# Side-chain changes in a minibinder directed at lysozyme

The binder covered a compact patch of lysozyme, formed by a helical stretch and the loop that follows it. Leucine, alanine and proline gave this surface a nonpolar centre, bordered by an arginine and several acidic side chains.

Target sequence: MALDTTQTGAIAPAFALLPAKMAGKRATVMLLAIGLQESRLQFRRQIGGPARGLWQFEQAGGVRGVLTHPASRPHALEVCAARDVEPTAPAVYEALERDDVLAAAFARLLLWTDPKPLPALGQVQDAWDLYARVWRPGKPHPQTWEAIYAQALAAVQ

Starting minibinder, 83 residues: MRELSDEEGRRLIARLEAGEPLSVEDLLRLAAWLGAQGPSASWRTMGRYRRRLLESLDDPESRRLAREPFRRFAERYAAARER

In silico complex, binder last:
Amino acid sequence: MALDTTQTGAIAPAFALLPAKMAGKRATVMLLAIGLQESRLQFRRQIGGPARGLWQFEQAGGVRGVLTHPASRPHALEVCAARDVEPTAPAVYEALERDDVLAAAFARLLLWTDPKPLPALGQVQDAWDLYARVWRPGKPHPQTWEAIYAQALAAVQ
Amino acid sequence: MRELSDEEGRRLIARLEAGEPLSVEDLLRLAAWLGAQGPSASWRTMGRYRRRLLESLDDPESRRLAREPFRRFAERYAAARER
Repeated sequence: MALDTTQTGAIAPAFALLPAKMAGKRATVMLLAIGLQESRLQFRRQIGGPARGLWQFEQAGGVRGVLTHPASRPHALEVCAARDVEPTAPAVYEALERDDVLAAAFARLLLWTDPKPLPALGQVQDAWDLYARVWRPGKPHPQTWEAIYAQALAAVQ
Repeated sequence: MRELSDEEGRRLIARLEAGEPLSVEDLLRLAAWLGAQGPSASWRTMGRYRRRLLESLDDPESRRLAREPFRRFAERYAAARER
């Protein structure tokens, strides 16, 4: 199941590369929900567009943002070192399609750039607001979020 | 803690790569010596040494201390490429 595979194969290993305070169920729910919304946790290359990886990063968008924001940059550099990826936007962007651990770590660090704490489990609207504010989807589909969030929440409880 | 000379640094690297045990003190000195390398050093080579060095430390506090020189190197490396 994509939720279980993503948790054990990508999210947990990514959290092992990050400070412990960035891990936990609140972070896991957010990454699962966003991944389901962005790629259904299935595809890693946007057809006809620039987004890459399960969390659909763009090179000049989220990738550059994570590498340059003061809160995320030191951690992003350590993740790149651990994943044997050069700490540059082009190198990270190219690797996201083939390295789900790197992608999950960058997704977590992108959330870390937001000044608000992660929503508590079950706060579905706060979770949407955080996702929409941080990912800035060009075609937001809020009508699908409640069901997607429920699936993600069930997977961590 | 005494800084390593370049000769001493290269000798400790050879021992690390051979799998020889190094003291916590020598591993921390080596981390500092590696972290002081210039930003033209190979990212892949520095990453390999970082991995081997951290794997050789059992204590969480020692690992935290050893990560700091590599974090400073990584910042200098990345900054040199961004301008």

The binder met the patch with its third and fourth helices. All structures and binding changes described here were computational predictions, not experimental observations. Each step was made on, and compared with, the working design, meaning the best variant up to that point. Lysozyme residues are labelled as the target's; all others belong to the binder.

## Step 1: Ile13Val + Trp43Pro

Ile13Val + Trp43Pro was predicted to be strongly deleterious. Trp43, in helix 3, had rested against target Cys80, Ala81, Val85, Glu86 and Pro87 and hydrogen-bonded to the backbone of target Val85, whereas Ile13, in helix 1, had no lasting contact. The variant could not be placed reliably, plausibly because proline removes the indole and can distort a helix.

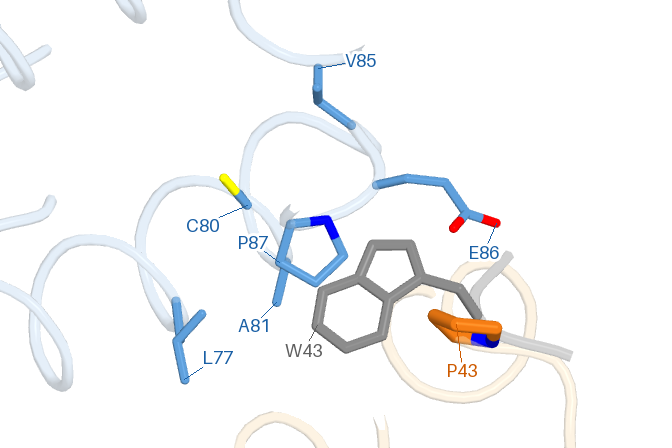
Trp43Pro overlaid on the earlier pose near target Val85 and Pro87, with the old side chain gray, the new one orange and target residues blue. These views use one predicted model apiece and draw its polar contacts as dashes; the text follows the consensus of the predictions, so the two can differ.

## Step 2: Arg44Asp + Ala78Ile

By the score, Arg44Asp + Ala78Ile was far inferior. Ala78, in helix 4, had sat against target Leu77 and Pro87, while Arg44, in helix 3, had no steady partner. No dependable complex emerged. Branched isoleucine may have crowded the interface, although the charge reversal could also have contributed.

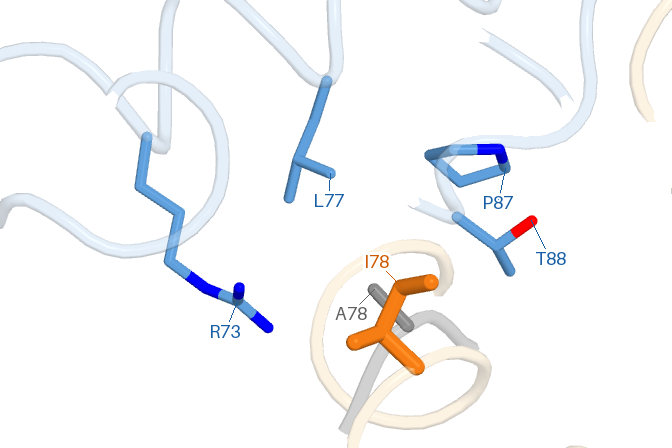
Ala78Ile beside target Leu77 and Pro87.

## Step 3: Trp43Leu + Ala78Tyr

The predicted effect of Trp43Leu + Ala78Tyr was strongly negative, and the binding mode became uncertain. Leucine is hydrophobic but offers neither tryptophan's broad face nor its side-chain hydrogen bond to target Val85. Tyrosine, meanwhile, put a ring where only a methyl group had met target Leu77 and Pro87.

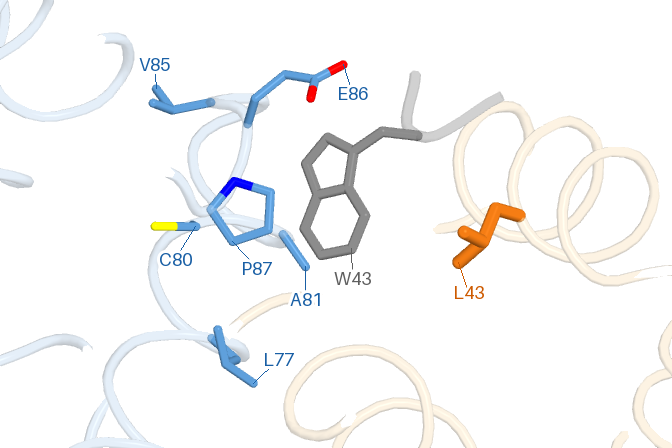
Trp43Leu overlaid on the earlier pose near target Ala81, Val85 and Pro87.

## Step 4: Arg71Tyr + Ala78Tyr

Arg71Tyr + Ala78Tyr scored as far inferior and gave no convincing arrangement. Arg71, in helix 4, had only grazed target Pro74, whereas Ala78 had lain directly on the nonpolar centre. Excess bulk at position 78 was therefore the likelier cause, though it was not tested alone.

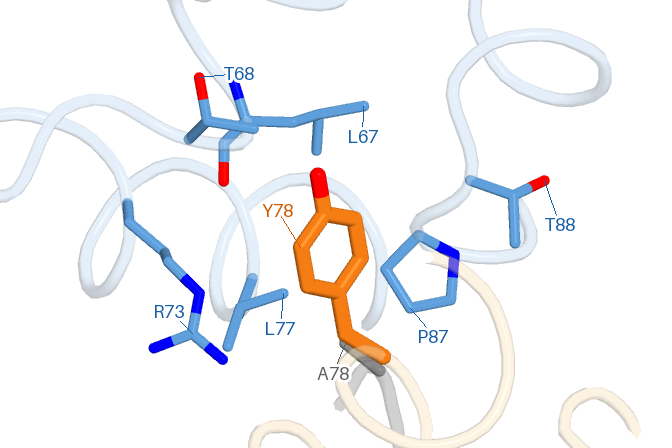
Ala78Tyr among target Arg73, Leu77, Pro87 and Thr88.

## Step 5: Arg50Lys + Arg51Asn

A large negative effect was predicted for Arg50Lys + Arg51Asn, both in helix 3. Arg50 had formed a salt bridge with target Glu78, and Arg51 had brushed target Ala82 and Asp84. The variant lacked a trustworthy placement. Lysine kept the charge, so arginine's reach, or the charge lost at position 51, may have mattered.

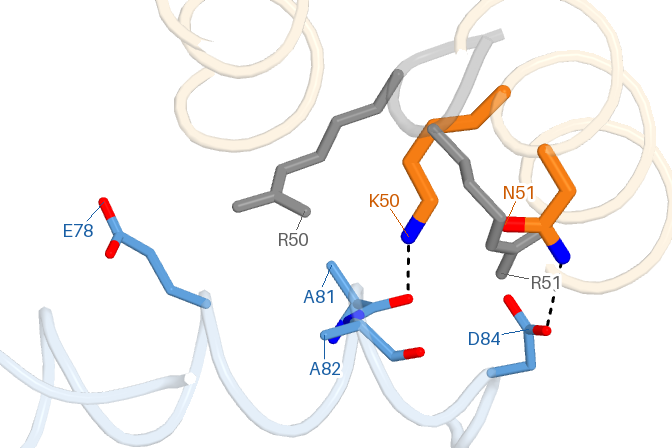
Arg50Lys + Arg51Asn with target Glu78, Ala81, Ala82 and Asp84.

## Step 6: Glu75Trp + Ala78Asp

Glu75Trp + Ala78Asp was predicted to be highly deleterious, leaving the complex unresolved. Glu75, in helix 4, had made a salt bridge with target Arg73, which tryptophan cannot form. Aspartate at position 78 would probably have buried a charge against target Leu77 and Pro87. The starting sequence remained the working design.

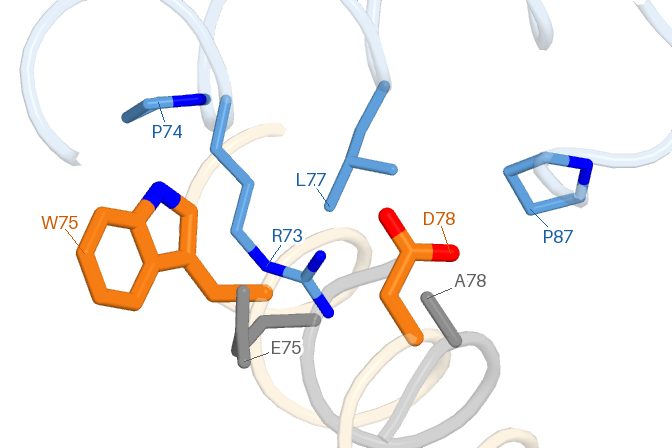
Glu75Trp + Ala78Asp overlaid on the earlier pose near target Arg73, Leu77 and Pro87.

## Step 7: Glu75Asp + Tyr77Phe

Glu75Asp + Tyr77Phe was superior by the score and became the working design. The shorter Asp75 kept the bridge to target Arg73 and also met target Leu77. Phe77, in helix 4, still lay against target Glu86 and Pro87, without tyrosine's hydrogen bond to the former.

Elsewhere, Arg67 gained packing against target Glu78, and Arg71 against target Pro74 and Leu77, while Trp43 lost target Cys80 and Ala78 lost target Leu77. Helix 4 may have settled differently, but neither change could be credited separately.

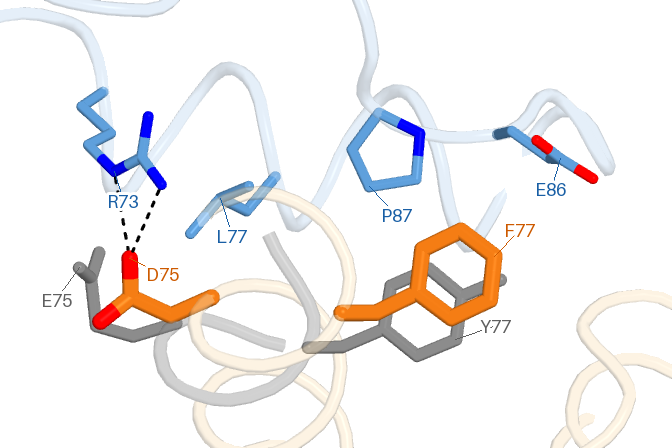
Glu75Asp + Tyr77Phe with target Arg73, Leu77, Glu86 and Pro87.

## Step 8: Asp75Ser + Glu82His

For Asp75Ser + Glu82His, the predicted effect was sharply negative. Both of these helix 4 acids had formed salt bridges with target Arg73, and without them the binder found no well-defined position. Neither replacement is negatively charged, which suggested that this arginine needed an acidic partner.

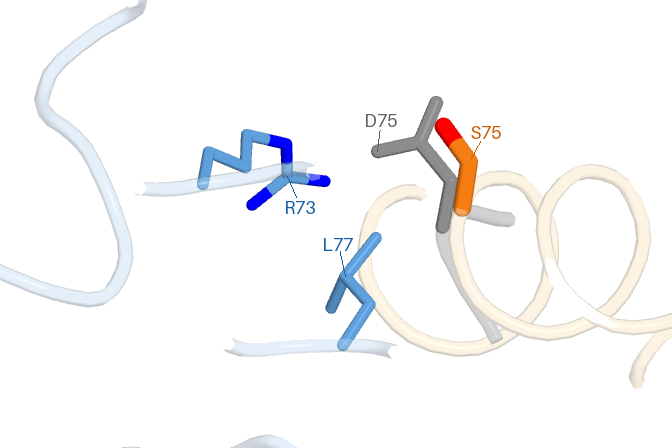
Asp75Ser beside target Arg73 and Leu77.

## Step 9: Phe77Val + Arg81Gly

Phe77Val + Arg81Gly proved far inferior by the score, with no reliable bound structure. Valine probably could not cover target Glu86 and Pro87 as the ring had. Glycine removed the side chain that had leaned on target Thr88 and may also have loosened helix 4.

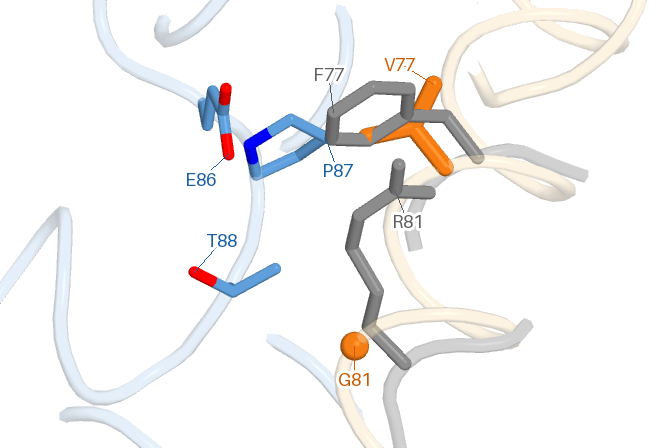
Phe77Val + Arg81Gly with target Glu86, Pro87 and Thr88.

## Step 10: Arg71Tyr + Arg83Gln

Arg71Tyr + Arg83Gln was predicted to be deleterious. Tyr71 preserved arginine's contacts with target Pro74 and Leu77, and terminal residue 83 had no steady partner in either form. Trp43 regained target Cys80, but Arg67 lost its packing against target Glu78, a possible source of the decline. The milder result than in step 4 was consistent with Ala78Tyr having done much of the damage there.

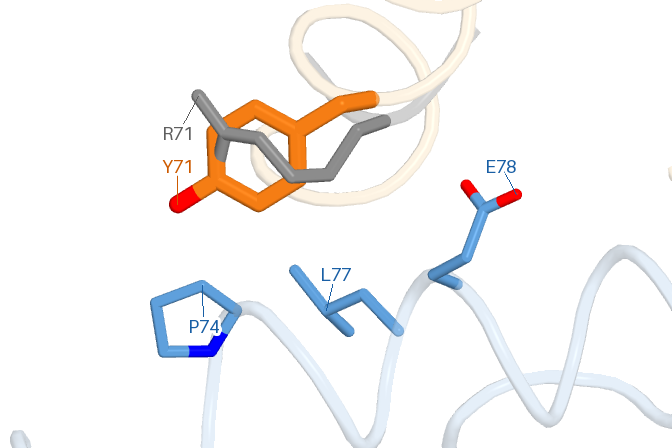
Arg71Tyr beside target Pro74, Leu77 and Glu78.

## Step 11: Trp43Pro + Asp75Thr

The score rated Trp43Pro + Asp75Thr far inferior, and the binder's position was again uncertain. Proline removed the indole that had bonded to the backbone of target Val85, and threonine removed a charge paired with target Arg73. Either loss might have sufficed.

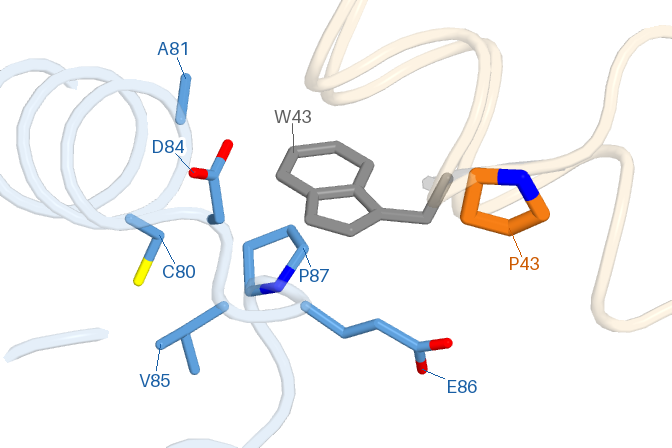
Trp43Pro overlaid on the earlier pose near target Ala81, Val85 and Glu86.

## Step 12: Arg67Ser + Phe77Tyr

Arg67Ser + Phe77Tyr had a strongly negative predicted effect. Arg67, in helix 4, had lain against target Glu78 and formed a salt bridge with it, whereas serine scarcely reached it. Tyr77 kept the ring contacts and restored the hydrogen bond to target Glu86, so the lost arginine was the more plausible cause.

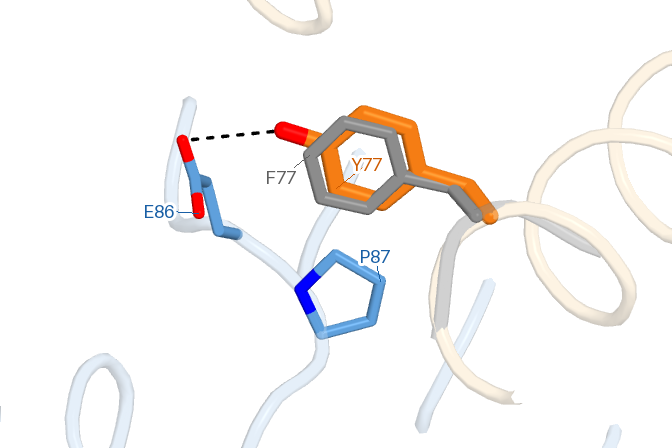
Phe77Tyr beside target Glu86 and Pro87.

## Step 13: Arg50Phe + Ala74Met

Arg50Phe + Ala74Met was predicted to be severely deleterious and yielded no credible complex. Arg50 had bridged to target Glu78 and touched target Ala81, and phenylalanine could not supply its charge. Ala74, in helix 4, had fitted against target Leu77, where methionine may have been too long.

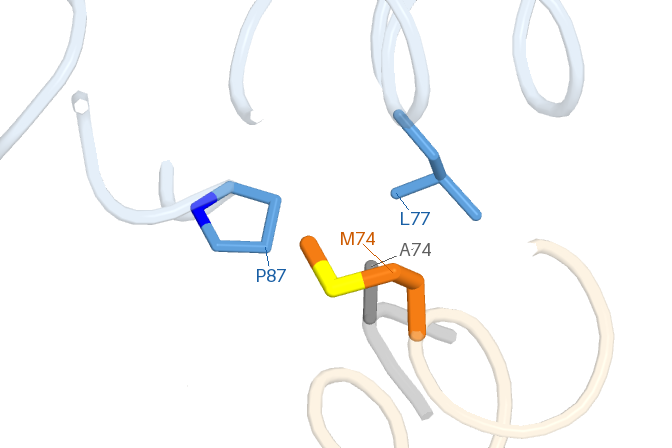
Ala74Met near target Leu77 and Pro87.

## Step 14: Gly47Asn + Ala74Val

Gly47Asn + Ala74Val was far inferior by the score. In helix 3, where glycine had made no steady contact, Asn47 met target Ala81 and hydrogen-bonded to its backbone and to target Asp84. Val74 touched target Pro87 as well as Leu77. However, Arg67 lost packing against target Glu78, and Arg71 and Asp75 against target Leu77, as though the added bulk had propped the surfaces apart.

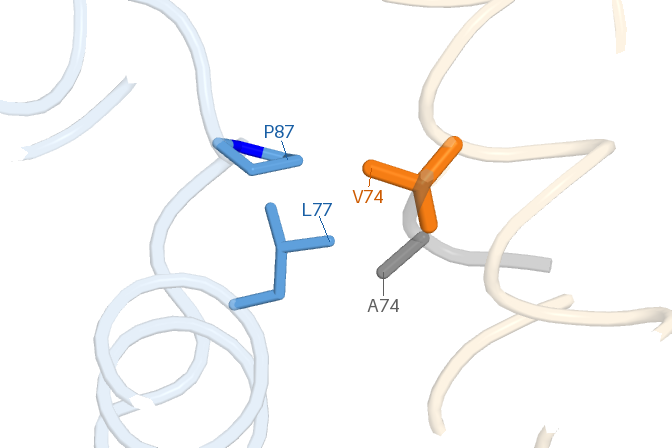
Ala74Val beside target Leu77 and Pro87.

## Step 15: Arg71Leu + Ala79Arg

The predicted effect of Arg71Leu + Ala79Arg was positive, and both changes were carried forward. Position 71 shifted from target Pro74 and Leu77 to target Leu77 and Glu78. Trp43 recovered target Cys80 and Phe70 reached target Ala81, although Asp75 left target Leu77.

Leucine plausibly suited the nonpolar centre better than a charged side chain. Arg79, in helix 4, placed a like charge near target Arg73, which alanine had only skimmed, so its contacts did not explain the gain.

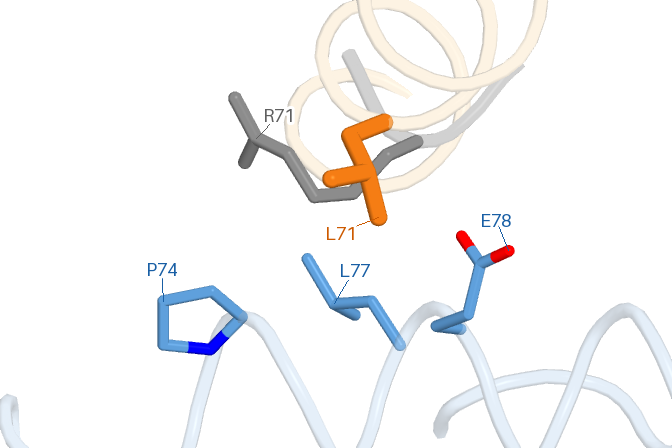
Arg71Leu with target Pro74, Leu77 and Glu78.

## Step 16: Leu71Ile + Ala74Val

Leu71Ile + Ala74Val was predicted to be strongly deleterious. Ile71 kept target Glu78 but lost target Leu77, and Phe70 parted from target Ala81. Val74 again added target Pro87. Both variants containing it fared badly, suggesting little room at position 74, although branching near the backbone at 71 may also have hurt.

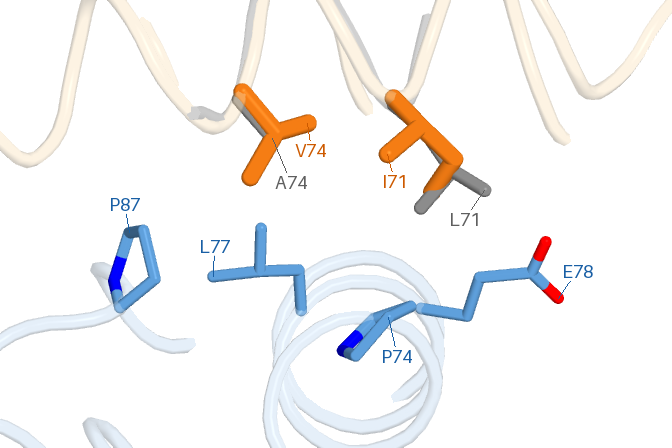
Leu71Ile + Ala74Val with target Pro74, Leu77, Glu78 and Pro87.

## Step 17: Ile13Val + Phe77Tyr

Ile13Val + Phe77Tyr was predicted to be beneficial and became the working design. Tyr77 retained its packing on target Glu86 and Pro87 and regained the hydrogen bond to that glutamate, while position 13 still had no lasting contact. Arg50 transferred its packing from target Ala81 to target Glu78, and Trp43 no longer lay against target Val85, though their hydrogen bond persisted.

The hydroxyl offered the simplest explanation, but an indirect effect of Val13 remained possible. The result also pointed to Trp43Pro and Arg67Ser as the damaging changes in steps 1 and 12.

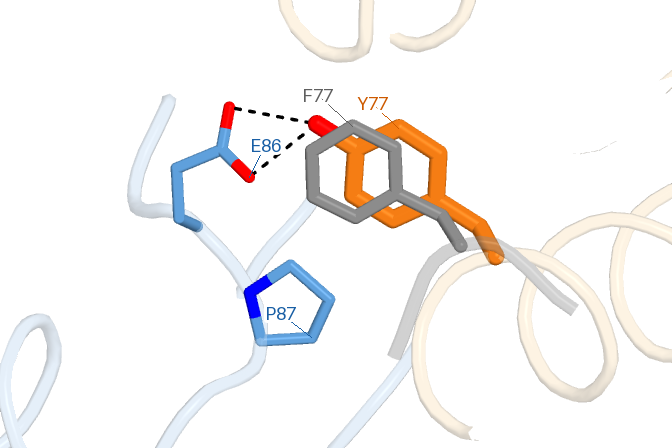
Phe77Tyr with target Glu86 and Pro87.

## Step 18: Trp43Val + Leu71Gly

Trp43Val + Leu71Gly carried a large negative predicted effect, and no clear binding mode remained. Valine could replace neither the indole's area nor its hydrogen bond. Glycine deleted a side chain that by then lay on target Pro74 and Glu78, so both binding helices lost nonpolar surface.

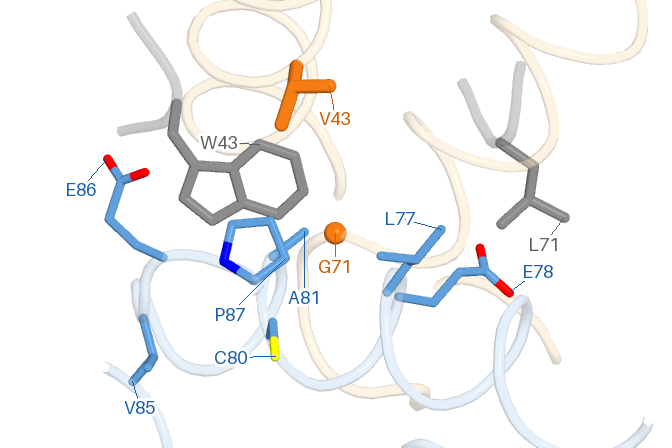
Trp43Val + Leu71Gly overlaid on the earlier pose near target Leu77, Glu78, Ala81 and Val85.

## Step 19: Trp43Val + Arg81Met

By the score, Trp43Val + Arg81Met was far inferior, and it could not be positioned with confidence. Methionine might have imitated the nonpolar stem of Arg81 against target Thr88, leaving the loss of tryptophan's broad footprint as the likelier cause.

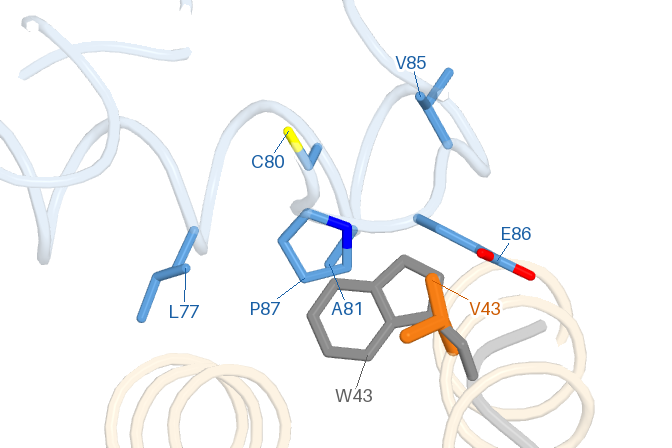
Trp43Val among target Cys80, Ala81, Val85 and Pro87.

## Ile13Val + Arg71Leu + Glu75Asp + Ala79Arg

The design from step 17 was the best overall, and far superior to the start by the score. It carried these four changes, with position 77 back at its original tyrosine, and its interface was modelled with confidence.

Final sequence: MRELSDEEGRRLVARLEAGEPLSVEDLLRLAAWLGAQGPSASWRTMGRYRRRLLESLDDPESRRLAREPFLRFADRYARARER

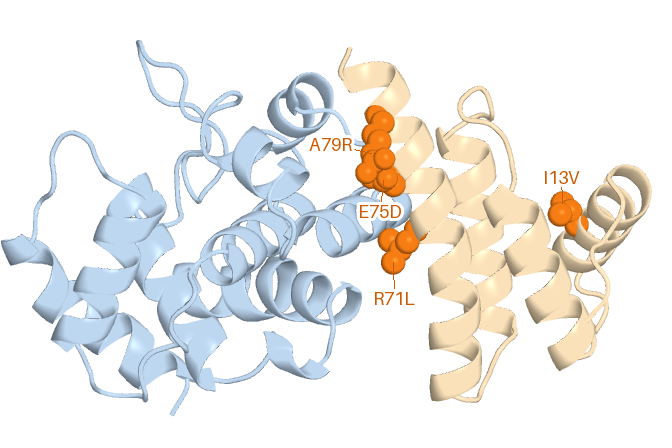
The final complex, with the target pale blue, the binder pale orange and side chains that differ from the start as orange spheres.

The predictions favored a closely fitted, largely nonpolar centre. Trp43 supplied a broad ring and a hydrogen bond to the backbone of target Val85. Position 77 called for an aromatic ring over target Glu86 and Pro87, probably best tyrosine, and position 71 for leucine. Small alanines at 74 and 78 suited the close approach to target Leu77 and Pro87.

At the rim, the predictions favored complementary charges: Arg50 and Arg67 for target Glu78, and Asp75 and Glu82 for target Arg73. In the final model, Arg44 also bridged to target Asp84, and Arg81 rested on target Thr88.

Because changes came in pairs, these preferences remained inferences. The predictions argued against replacing Trp43, enlarging Ala74 or Ala78, removing the salt bridges, or introducing proline or glycine into the binding helices. Added contacts were no guarantee of better predicted binding when existing packing was lost.